The target is a UspA domain-containing protein from Eubacteriales.

Target sequence: MFSDSHRQVLVFVTDQFCCEALIHRGHQLALKNHTSLAVVSIQPKSRPAKGNAQALRYLRQVSQGYRTDMAICYHDDPIACACAYVDRADPLVIVTGAPRGSRFTQALAARYPAVPLIAVQAPPLSRAFAQRPFAHQRLGQVVRALS

Starting binder sequence: MSLKERLEERLKEKGLEDWEAKSVELKDGLLYADFFDKKSKTNFTIIFGAFPPDMIDKALERIAEVLEEQ

In silico complex, binder last:
Amino acid sequence: MFSDSHRQVLVFVTDQFCCEALIHRGHQLALKNHTSLAVVSIQPKSRPAKGNAQALRYLRQVSQGYRTDMAICYHDDPIACACAYVDRADPLVIVTGAPRGSRFTQALAARYPAVPLIAVQAPPLSRAFAQRPFAHQRLGQVVRALS
Amino acid sequence: MSLKERLEERLKEKGLEDWEAKSVELKDGLLYADFFDKKSKTNFTIIFGAFPPDMIDKALERIAEVLEEQ
């Protein structure tokens, strides 16, 4: 465990309460890999104050319960934002609610082929992840690729 | 005045004394603001991207508003 004990599990969430499941899954993965969790929410830049502030506050509280830091990135290009954050964070693994076939997931997998990427699909809420930025994801659960 | 000092002024104006600004950095068109929440003892980072340089004060104000919502 020498080389990667400091590299974290990185979870991308939106501003939906259902993203609690992604944070939970990321936490379980961090425990299994003997590391910690980092949670990042990507929101549209043009409407940061009018987004779902209650859900973002809740997701931060969930993260605090796991003693995990959280970041919110306000950017209108979610792929560009995610790439910039991954470049800075150098994560062990990436967890996302976006479907495996989505533009977001495909771009990250192509750019970071050495970083495992887990696309979590939440039963009955999975449609919220398709083709949309992370801003409005629904509650996710155990991994399923939508496409 | 540094970006961090400009942000700290806004935190004071809003009464957000439970937040400690650790760093404020503009890199590659992204504004990173790292905070420590004294109540929960956790870190919180706010990132704003793609702002023109003449809109930095607006971004700093928005960052302070996000902290108010927490």
């Amino acid at each position: 465990m020498f080389s990667d004990s400091h590299r974290q599990v990185l979870v991308f969430v939106t501003d939906q309460f259902c993203c609690e499941a992604l944070i939970h899954r990321g936490h379980q993965l961090a425990l299994k890999n003997h590391t910690s969790l980092a949670v990042v929410s990507i929101q549209p830049k043009s409407r940061p104050a009018k987004g779902n502030a209650q859900a973002l506050r809740y997701l931060r509280q969930v993260s605090q319960g796991y003693r995990t830091d959280m970041a919110i990135c306000y950017h209108d290009d979610p792929i560009a934002c995610a790439c910039a954050y991954v470049d800075r964070a150098d994560p062990l693994v990436i967890v996302t609610g976006a479907p495996r076939g989505s533009r977001f997931t495909q771009a990250l997998a192509a750019r970071y082929p050495a970083v495992p990427l887990i696309a979590v699909q939440a039963p009955p809420l999975s449609r919220a992840f398709a083709q949309r930025p992370f801003a409005h994801q629904r509650l996710g659960q155990v991994v399923r690729a939508l496409s | 005045m540094s970006l961090k000092e400009r942000l700290e002024e806004r935190l004071k104006e809003k009464g957000l004394e439970d937040w400690e600004a650790k760093s404020v950095e503009l890199k590659d068109g992204l504004l990173y603001a790292d905070f420590f929440d004294k109540k929960s003892k956790t870190n919180f980072t706010i990132i704003f991207g793609a702002f023109p340089p003449d809109m930095i004060d607006k971004a700093l104000e928005r960052i302070a508003e996000v902290l108010e919502e927490q």

Binding was never measured, and every structure and effect described here is a computed prediction.

## Trial 1: Position 46

Binder Ile46, on the third strand, rests against target Tyr74. What happens when the binder takes the edit Ile46 to Val?

Prediction: The edit is neutral, and the parent sequence stays. Valine still reaches Tyr74, so the extra carbon of isoleucine seems dispensable.

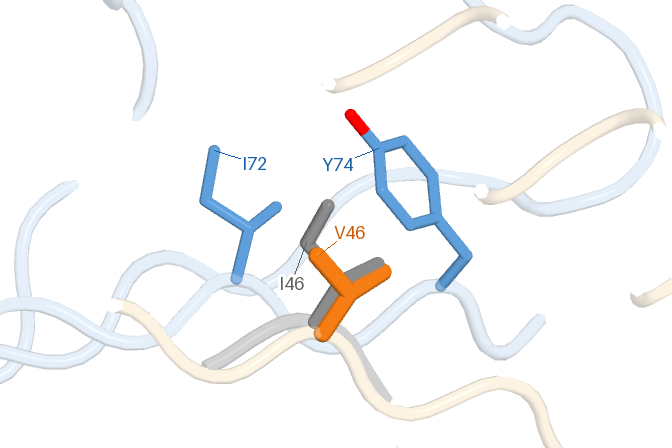
Ile46 to Val beside target Ile72 and Tyr74, with the old side chain gray, the new one orange and target residues blue. Only one of the repeated predictions is pictured each time, with dashes for its possible hydrogen bonds; only those that persist from model to model count as bonds in the text.

## Trial 2: Positions 44 and 62

Binder Phe44 lies against target Arg60, Met70 and Ile72, while Arg62, on the binder's second helix, touches target Ala49. How do Phe44 to Leu and Arg62 to Lys fare together?

Prediction: The pair is harmless but is not adopted. Leucine keeps Met70 and Ile72 while losing Arg60, and lysine finds no stable partner. Covering the hydrophobic residues may be what matters most.

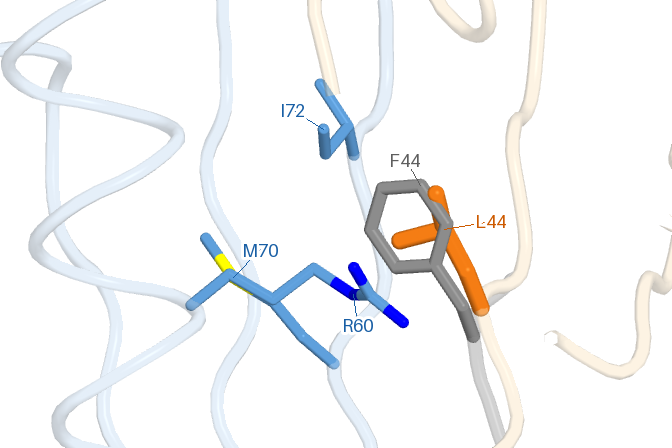
Phe44 to Leu with target Arg60, Met70 and Ile72.

## Trial 3: Position 47

Binder Ile47 forms backbone hydrogen bonds with target Ile72 and Tyr74 and touches Cys73 and Tyr85. What does Ile47 to Val do?

Prediction: It is beneficial and enters the parent sequence. The contacts are unchanged and do not explain the gain, though a smaller β-branched residue may fit more easily between the paired strands.

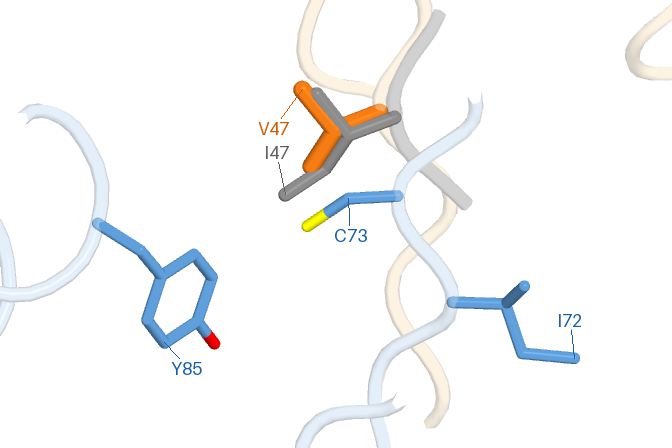
Ile47 to Val with target Ile72, Cys73 and Tyr85.

## Trial 4: Positions 42 and 45

Binder Thr42 touches target Gln64. Binder Thr45 pairs through its backbone with target Met70 and Ile72 and sits against Ala71. What follows from Thr42 to Ser and Thr45 to Gln?

Prediction: This design outperforms the parent sequence in silico and replaces it. Ser42 hydrogen-bonds to target Arg60 and Gln64, and the longer Gln45 adds a hydrogen bond to Tyr85. These bonds may outweigh losses elsewhere, including the salt bridge from binder Asp34 to target Arg88, but neither edit can be credited alone.

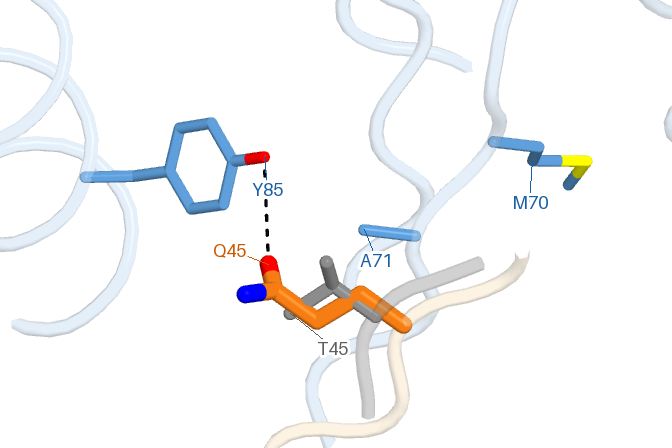
Thr45 to Gln with target Met70, Ala71 and Tyr85.

## Trial 5: Positions 19 and 45

Trp19, on the binder's first strand, leans on target Arg60, and binder Gln45 hydrogen-bonds to target Tyr85. How does the design respond to Trp19 to Asp and Gln45 to Met?

Prediction: The pair is strongly deleterious and is dropped. The binder can no longer be placed reliably. Losing the aromatic surface against arginine, the amide's hydrogen bond, or both could be responsible.

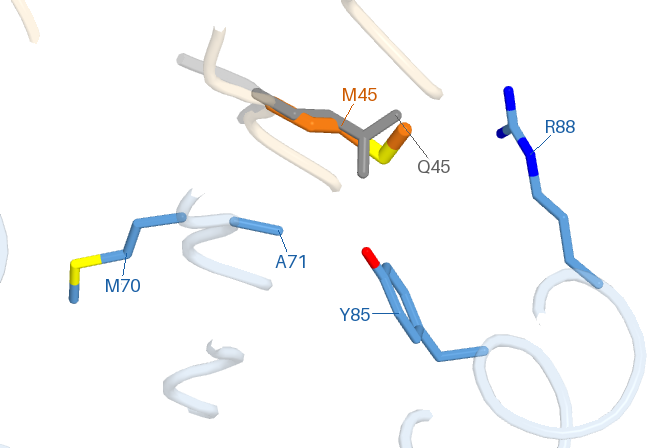
Gln45 to Met with target Met70, Ala71, Tyr85 and Arg88.

## Trial 6: Positions 45, 47 and 62

Binder Gln45 and Val47 pair with the target strand, their side chains meeting its Ala71, Tyr85 and Cys73, while binder Arg62 sits near the like-charged target Arg47. What comes of Gln45 to Phe, Val47 to Ala and Arg62 to Met?

Prediction: The design scores far below the parent sequence and is discarded, with no dependable binding arrangement. Phenylalanine may crowd the site and alanine may weaken the strand, but the effects cannot be separated.

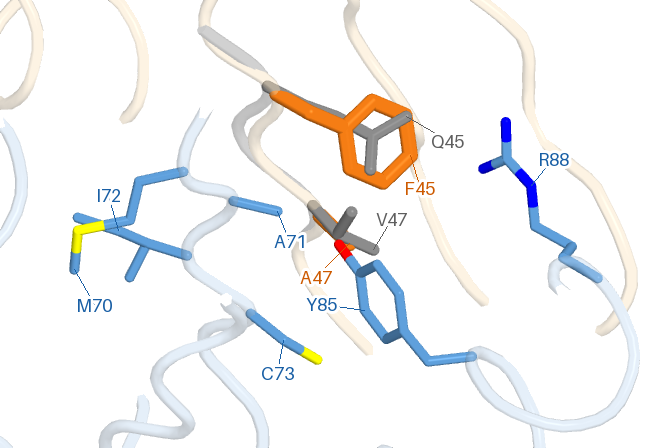
Gln45 to Phe and Val47 to Ala with target Met70, Ala71, Ile72, Cys73, Tyr85 and Arg88.

## Trial 7: Position 44

Binder Phe44 covers target Met70 and Ile72 and touches the positively charged Arg60. What is the effect of Phe44 to Glu?

Prediction: The edit is very harmful and is rejected, leaving the binder's placement uncertain. Since leucine was tolerated, the likely problem is a charge forced against a hydrophobic patch, even with arginine nearby.

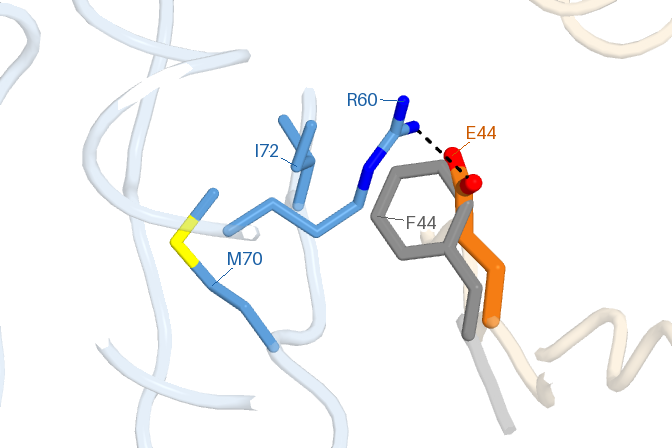
Phe44 to Glu with target Arg60, Met70 and Ile72.

## Trial 8: Positions 48, 66 and 70

Binder Phe48 contacts target Lys45 and Tyr74, binder Val66 also meets that tyrosine, and the binder's terminal Gln70 grazes target Arg57 and Arg60. How do Phe48 to Leu, Val66 to Ile and Gln70 to Glu compare with the parent sequence?

Prediction: They underperform in silico and are left behind. Leu48 and Ile66 both keep Tyr74, and Glu70 forms a salt bridge with Arg60. Leucine's loss of Lys45 is one possible cost, though any of the edits could contribute.

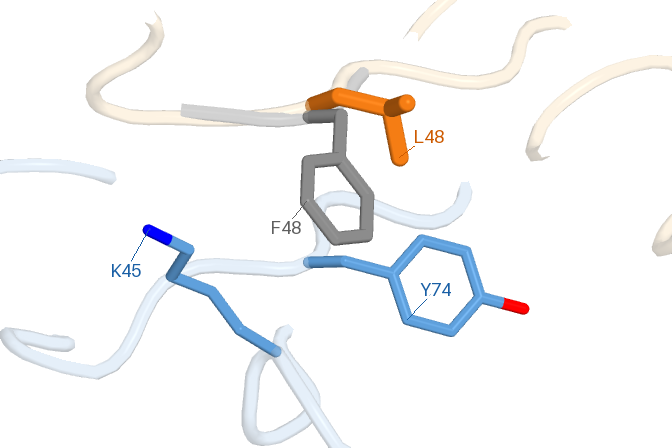
Phe48 to Leu with target Lys45 and Tyr74.

## Trial 9: Positions 19 and 70

Binder Trp19 lies against target Arg60, which binder Gln70 only brushes, along with Arg57. What happens with Trp19 to Gln and Gln70 to Asp?

Prediction: The result is far inferior by the score and is not kept. No trustworthy complex emerges. As in trial 5, the tryptophan is gone, which suggests that it matters, although a second edit clouds both cases.

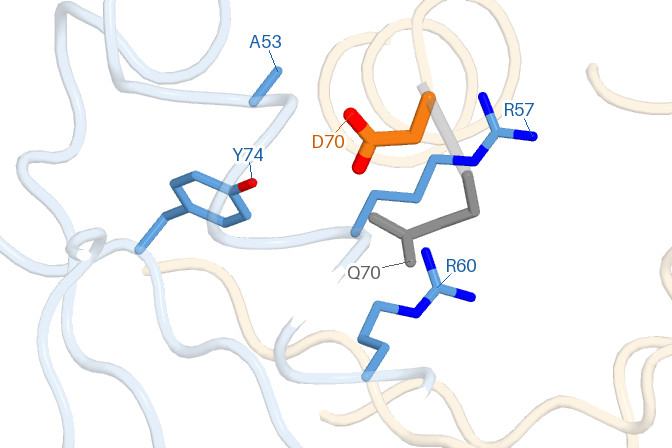
Gln70 to Asp with target Ala53, Arg57, Arg60 and Tyr74.

## Trial 10: Position 46

Binder Ile46 sits against the ring of target Tyr74. What does Ile46 to His bring?

Prediction: It is severely deleterious, so isoleucine stays. The model cannot settle on how the proteins meet. Isoleucine and valine are both nonpolar and β-branched, and a polar ring probably suits neither the packing nor the strand.

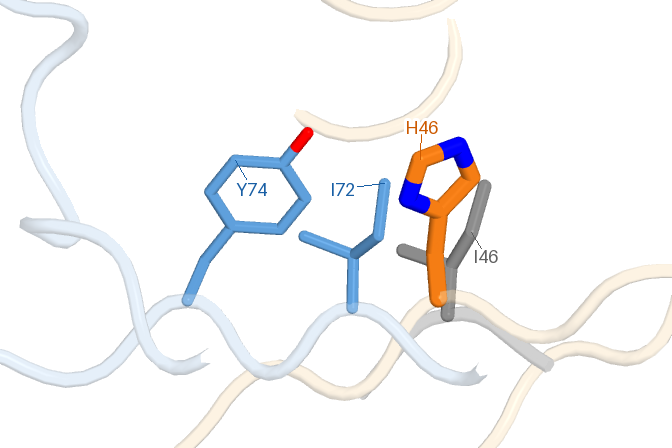
Ile46 to His with target Ile72 and Tyr74.

## Trial 11: Positions 32, 46 and 49

Tyr32, on the binder's second strand, touches target Arg88, and binder Ile46 touches target Tyr74. Binder Gly49 makes backbone hydrogen bonds to target Lys45 and Tyr74. What follows from Tyr32 to Trp, Ile46 to Val and Gly49 to Gln?

Prediction: The design scores far above the parent sequence, and all three edits are carried forward. Trp32 spans target Tyr85 and Arg88, and Val46 keeps Tyr74. Gln49 retains the backbone pairing with Tyr74, lies along Lys45 and His75, and hydrogen-bonds to His75 and the backbone of Asp76. Valine alone was neutral earlier, so the gain probably comes from the wider reach of one or both other residues.

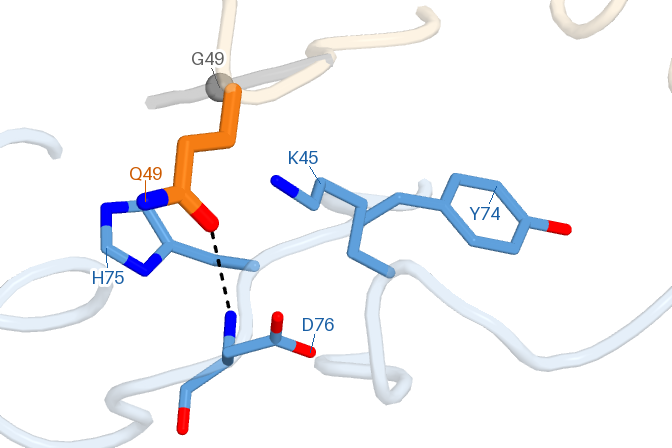
Gly49 to Gln with target Lys45, Tyr74, His75 and Asp76.

## Trial 12: Position 49

Binder Gln49 lies along target Lys45 and His75 and hydrogen-bonds to His75 and the Asp76 backbone. How does Gln49 to Phe fare?

Prediction: It is harmful, and glutamine remains. Phenylalanine preserves the packing and strand pairing but loses the bonds to His75 and Asp76, suggesting that the amide contributes more than bulk.

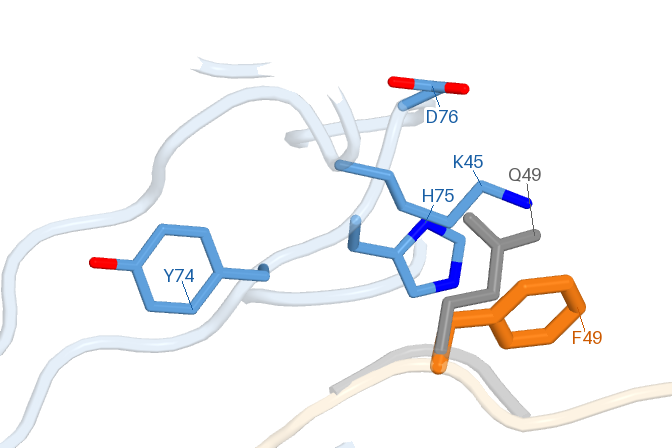
Gln49 to Phe with target Lys45, Tyr74, His75 and Asp76.

## Trial 13: Position 70

Binder Gln70 makes only glancing contact with target Leu56, Arg57, Arg60 and Ile72. What does Gln70 to Glu do on its own?

Prediction: It scores below the parent sequence and is set aside. Glutamate again forms a salt bridge with Arg60, so the contacts do not explain the decline. An added charge pair need not improve a design.

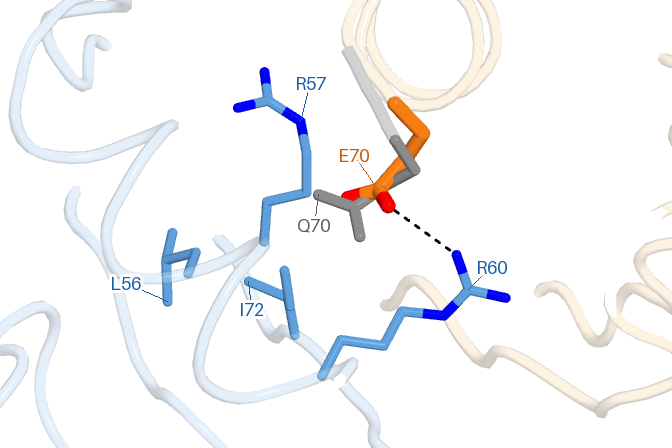
Gln70 to Glu with target Leu56, Arg57, Arg60 and Ile72.

## Trial 14: Positions 43 and 62

Binder Asn43 nestles against target Asp69 and hydrogen-bonds to it. Binder Arg62 now hydrogen-bonds to the backbone of target Lys45 and Arg47. What results from Asn43 to Gln and Arg62 to Gln?

Prediction: The pair underperforms by a wide margin in silico and is dropped. Gln43 only skims target Asp69 and Met70, and Gln62 hardly reaches Pro48. Both sets of hydrogen bonds disappear, plausibly because each depends on side-chain length and shape.

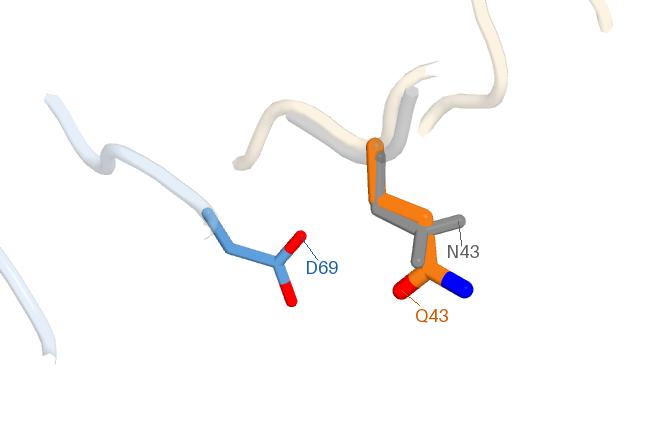
Asn43 to Gln with target Asp69.

## Trial 15: Positions 48 and 69

Binder Phe48 touches target Lys45 and Tyr74. Binder Glu69 rests on target Ala49, Lys50 and Ala53 and forms a salt bridge with Arg57. How do Phe48 to Leu and Glu69 to Arg turn out?

Prediction: Together they are strongly deleterious, and neither is kept. Leu48 again loses Lys45, while Arg69 retains only a backbone hydrogen bond to Arg57. Reversing the charge beside a positive target helix is a likely contributor.

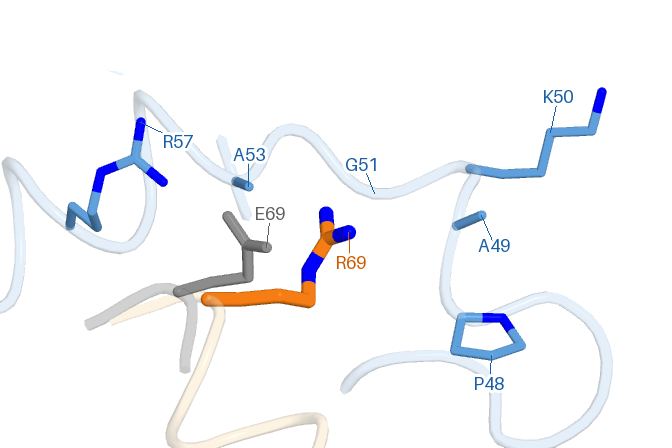
Glu69 to Arg with target Pro48, Ala49, Lys50, Gly51, Ala53 and Arg57.

## Trial 16: Position 70

Binder Gln70 sits loosely near target Leu56, Arg57, Arg60 and Ile72. What about Gln70 to Met?

Prediction: The edit is neutral, leaving the parent sequence unchanged. Methionine settles against Leu56 and Arg57, but extra packing at the chain's end seems to count for little.

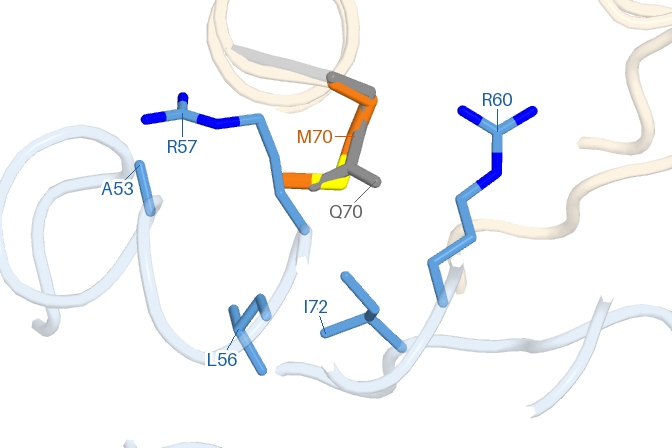
Gln70 to Met with target Ala53, Leu56, Arg57, Arg60 and Ile72.

## Trial 17: Positions 40 and 48

Ser40, in a binder loop, hydrogen-bonds to target Arg60 and Gln64, and binder Phe48 meets target Lys45 and Tyr74. What is the effect of Ser40 to Asn and Phe48 to His?

Prediction: The design is inferior by the score and is not adopted. His48 keeps both neighbors, but Asn40 loses the serine's hydrogen bonds. Binder Gln49 and Arg62 also lose bonds to the target's loop backbone, so the cost may be spread across the interface.

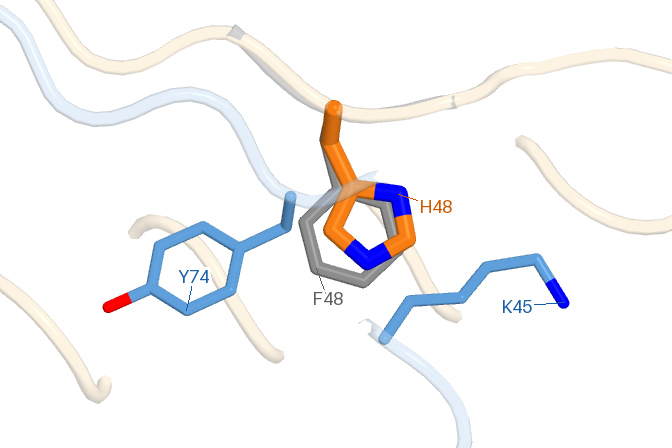
Phe48 to His with target Lys45 and Tyr74.

## Trial 18: Positions 43, 49 and 65

Binder Asn43 hydrogen-bonds to target Asp69, binder Gln49 to target His75 and Asp76, and binder Glu65 lightly touches target Ala49. What happens with Asn43 to Glu, Gln49 to Met and Glu65 to Asp?

Prediction: The combination is very harmful and is rejected. Glu43 puts a negative charge beside Asp69, Met49 loses the amide's hydrogen bonds, and Asp65 remains marginal. Repulsion and lost bonds probably both contribute.

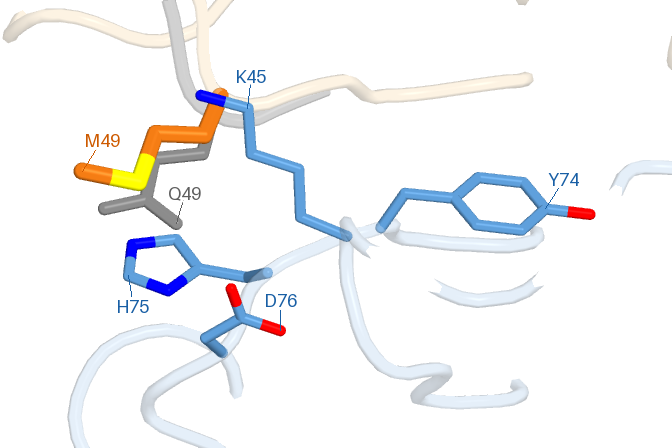
Gln49 to Met with target Lys45, Tyr74, His75 and Asp76.

## The resulting design

The best design comes from trial 11 and scores far above the start, with a confidently predicted interface. It carries Tyr32 to Trp, Thr42 to Ser, Thr45 to Gln, Ile46 to Val, Ile47 to Val and Gly49 to Gln.

Final binder sequence: MSLKERLEERLKEKGLEDWEAKSVELKDGLLWADFFDKKSKSNFQVVFQAFPPDMIDKALERIAEVLEEQ

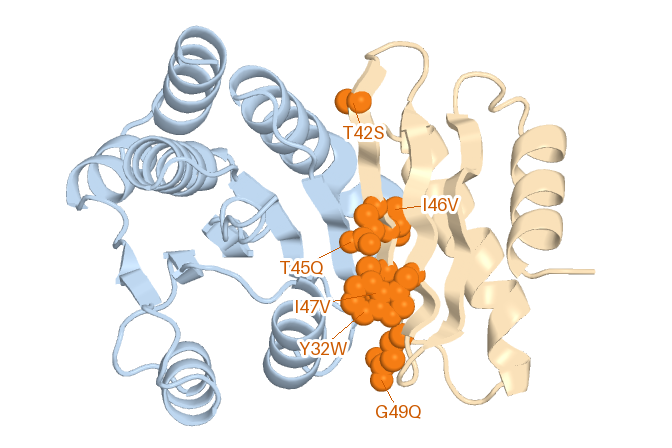
The whole final complex, with the target pale blue, the binder pale orange and side chains that differ from the start as orange spheres.

## What the target wants

The predictions favor a binder strand paired with target Met70 through Tyr74. Along that strand, they prefer a hydrophobic residue at binder position 44, valine or isoleucine at 46, valine at 47 and probably phenylalanine at 48. Amides suit the polar partners: binder Asn43 for target Asp69, Gln45 for Tyr85, and Gln49 for His75 and Asp76.

Around the strand, the favored design sets tryptophans at binder positions 19 and 32 against target Arg60 and Arg88, and serines at 40 and 42 against Arg60 and Gln64. Binder Arg62 holds the target's loop backbone, and Glu69 pairs with target Arg57. Most of these preferences rest on combined edits and are therefore tentative.

The single edits argue against glutamate at binder positions 44 and 70, histidine at 46, and trading the amide at 49 for a hydrophobic ring. Less directly, the predictions also disfavor removing binder Trp19 or placing like charges beside target Asp69 and Arg57.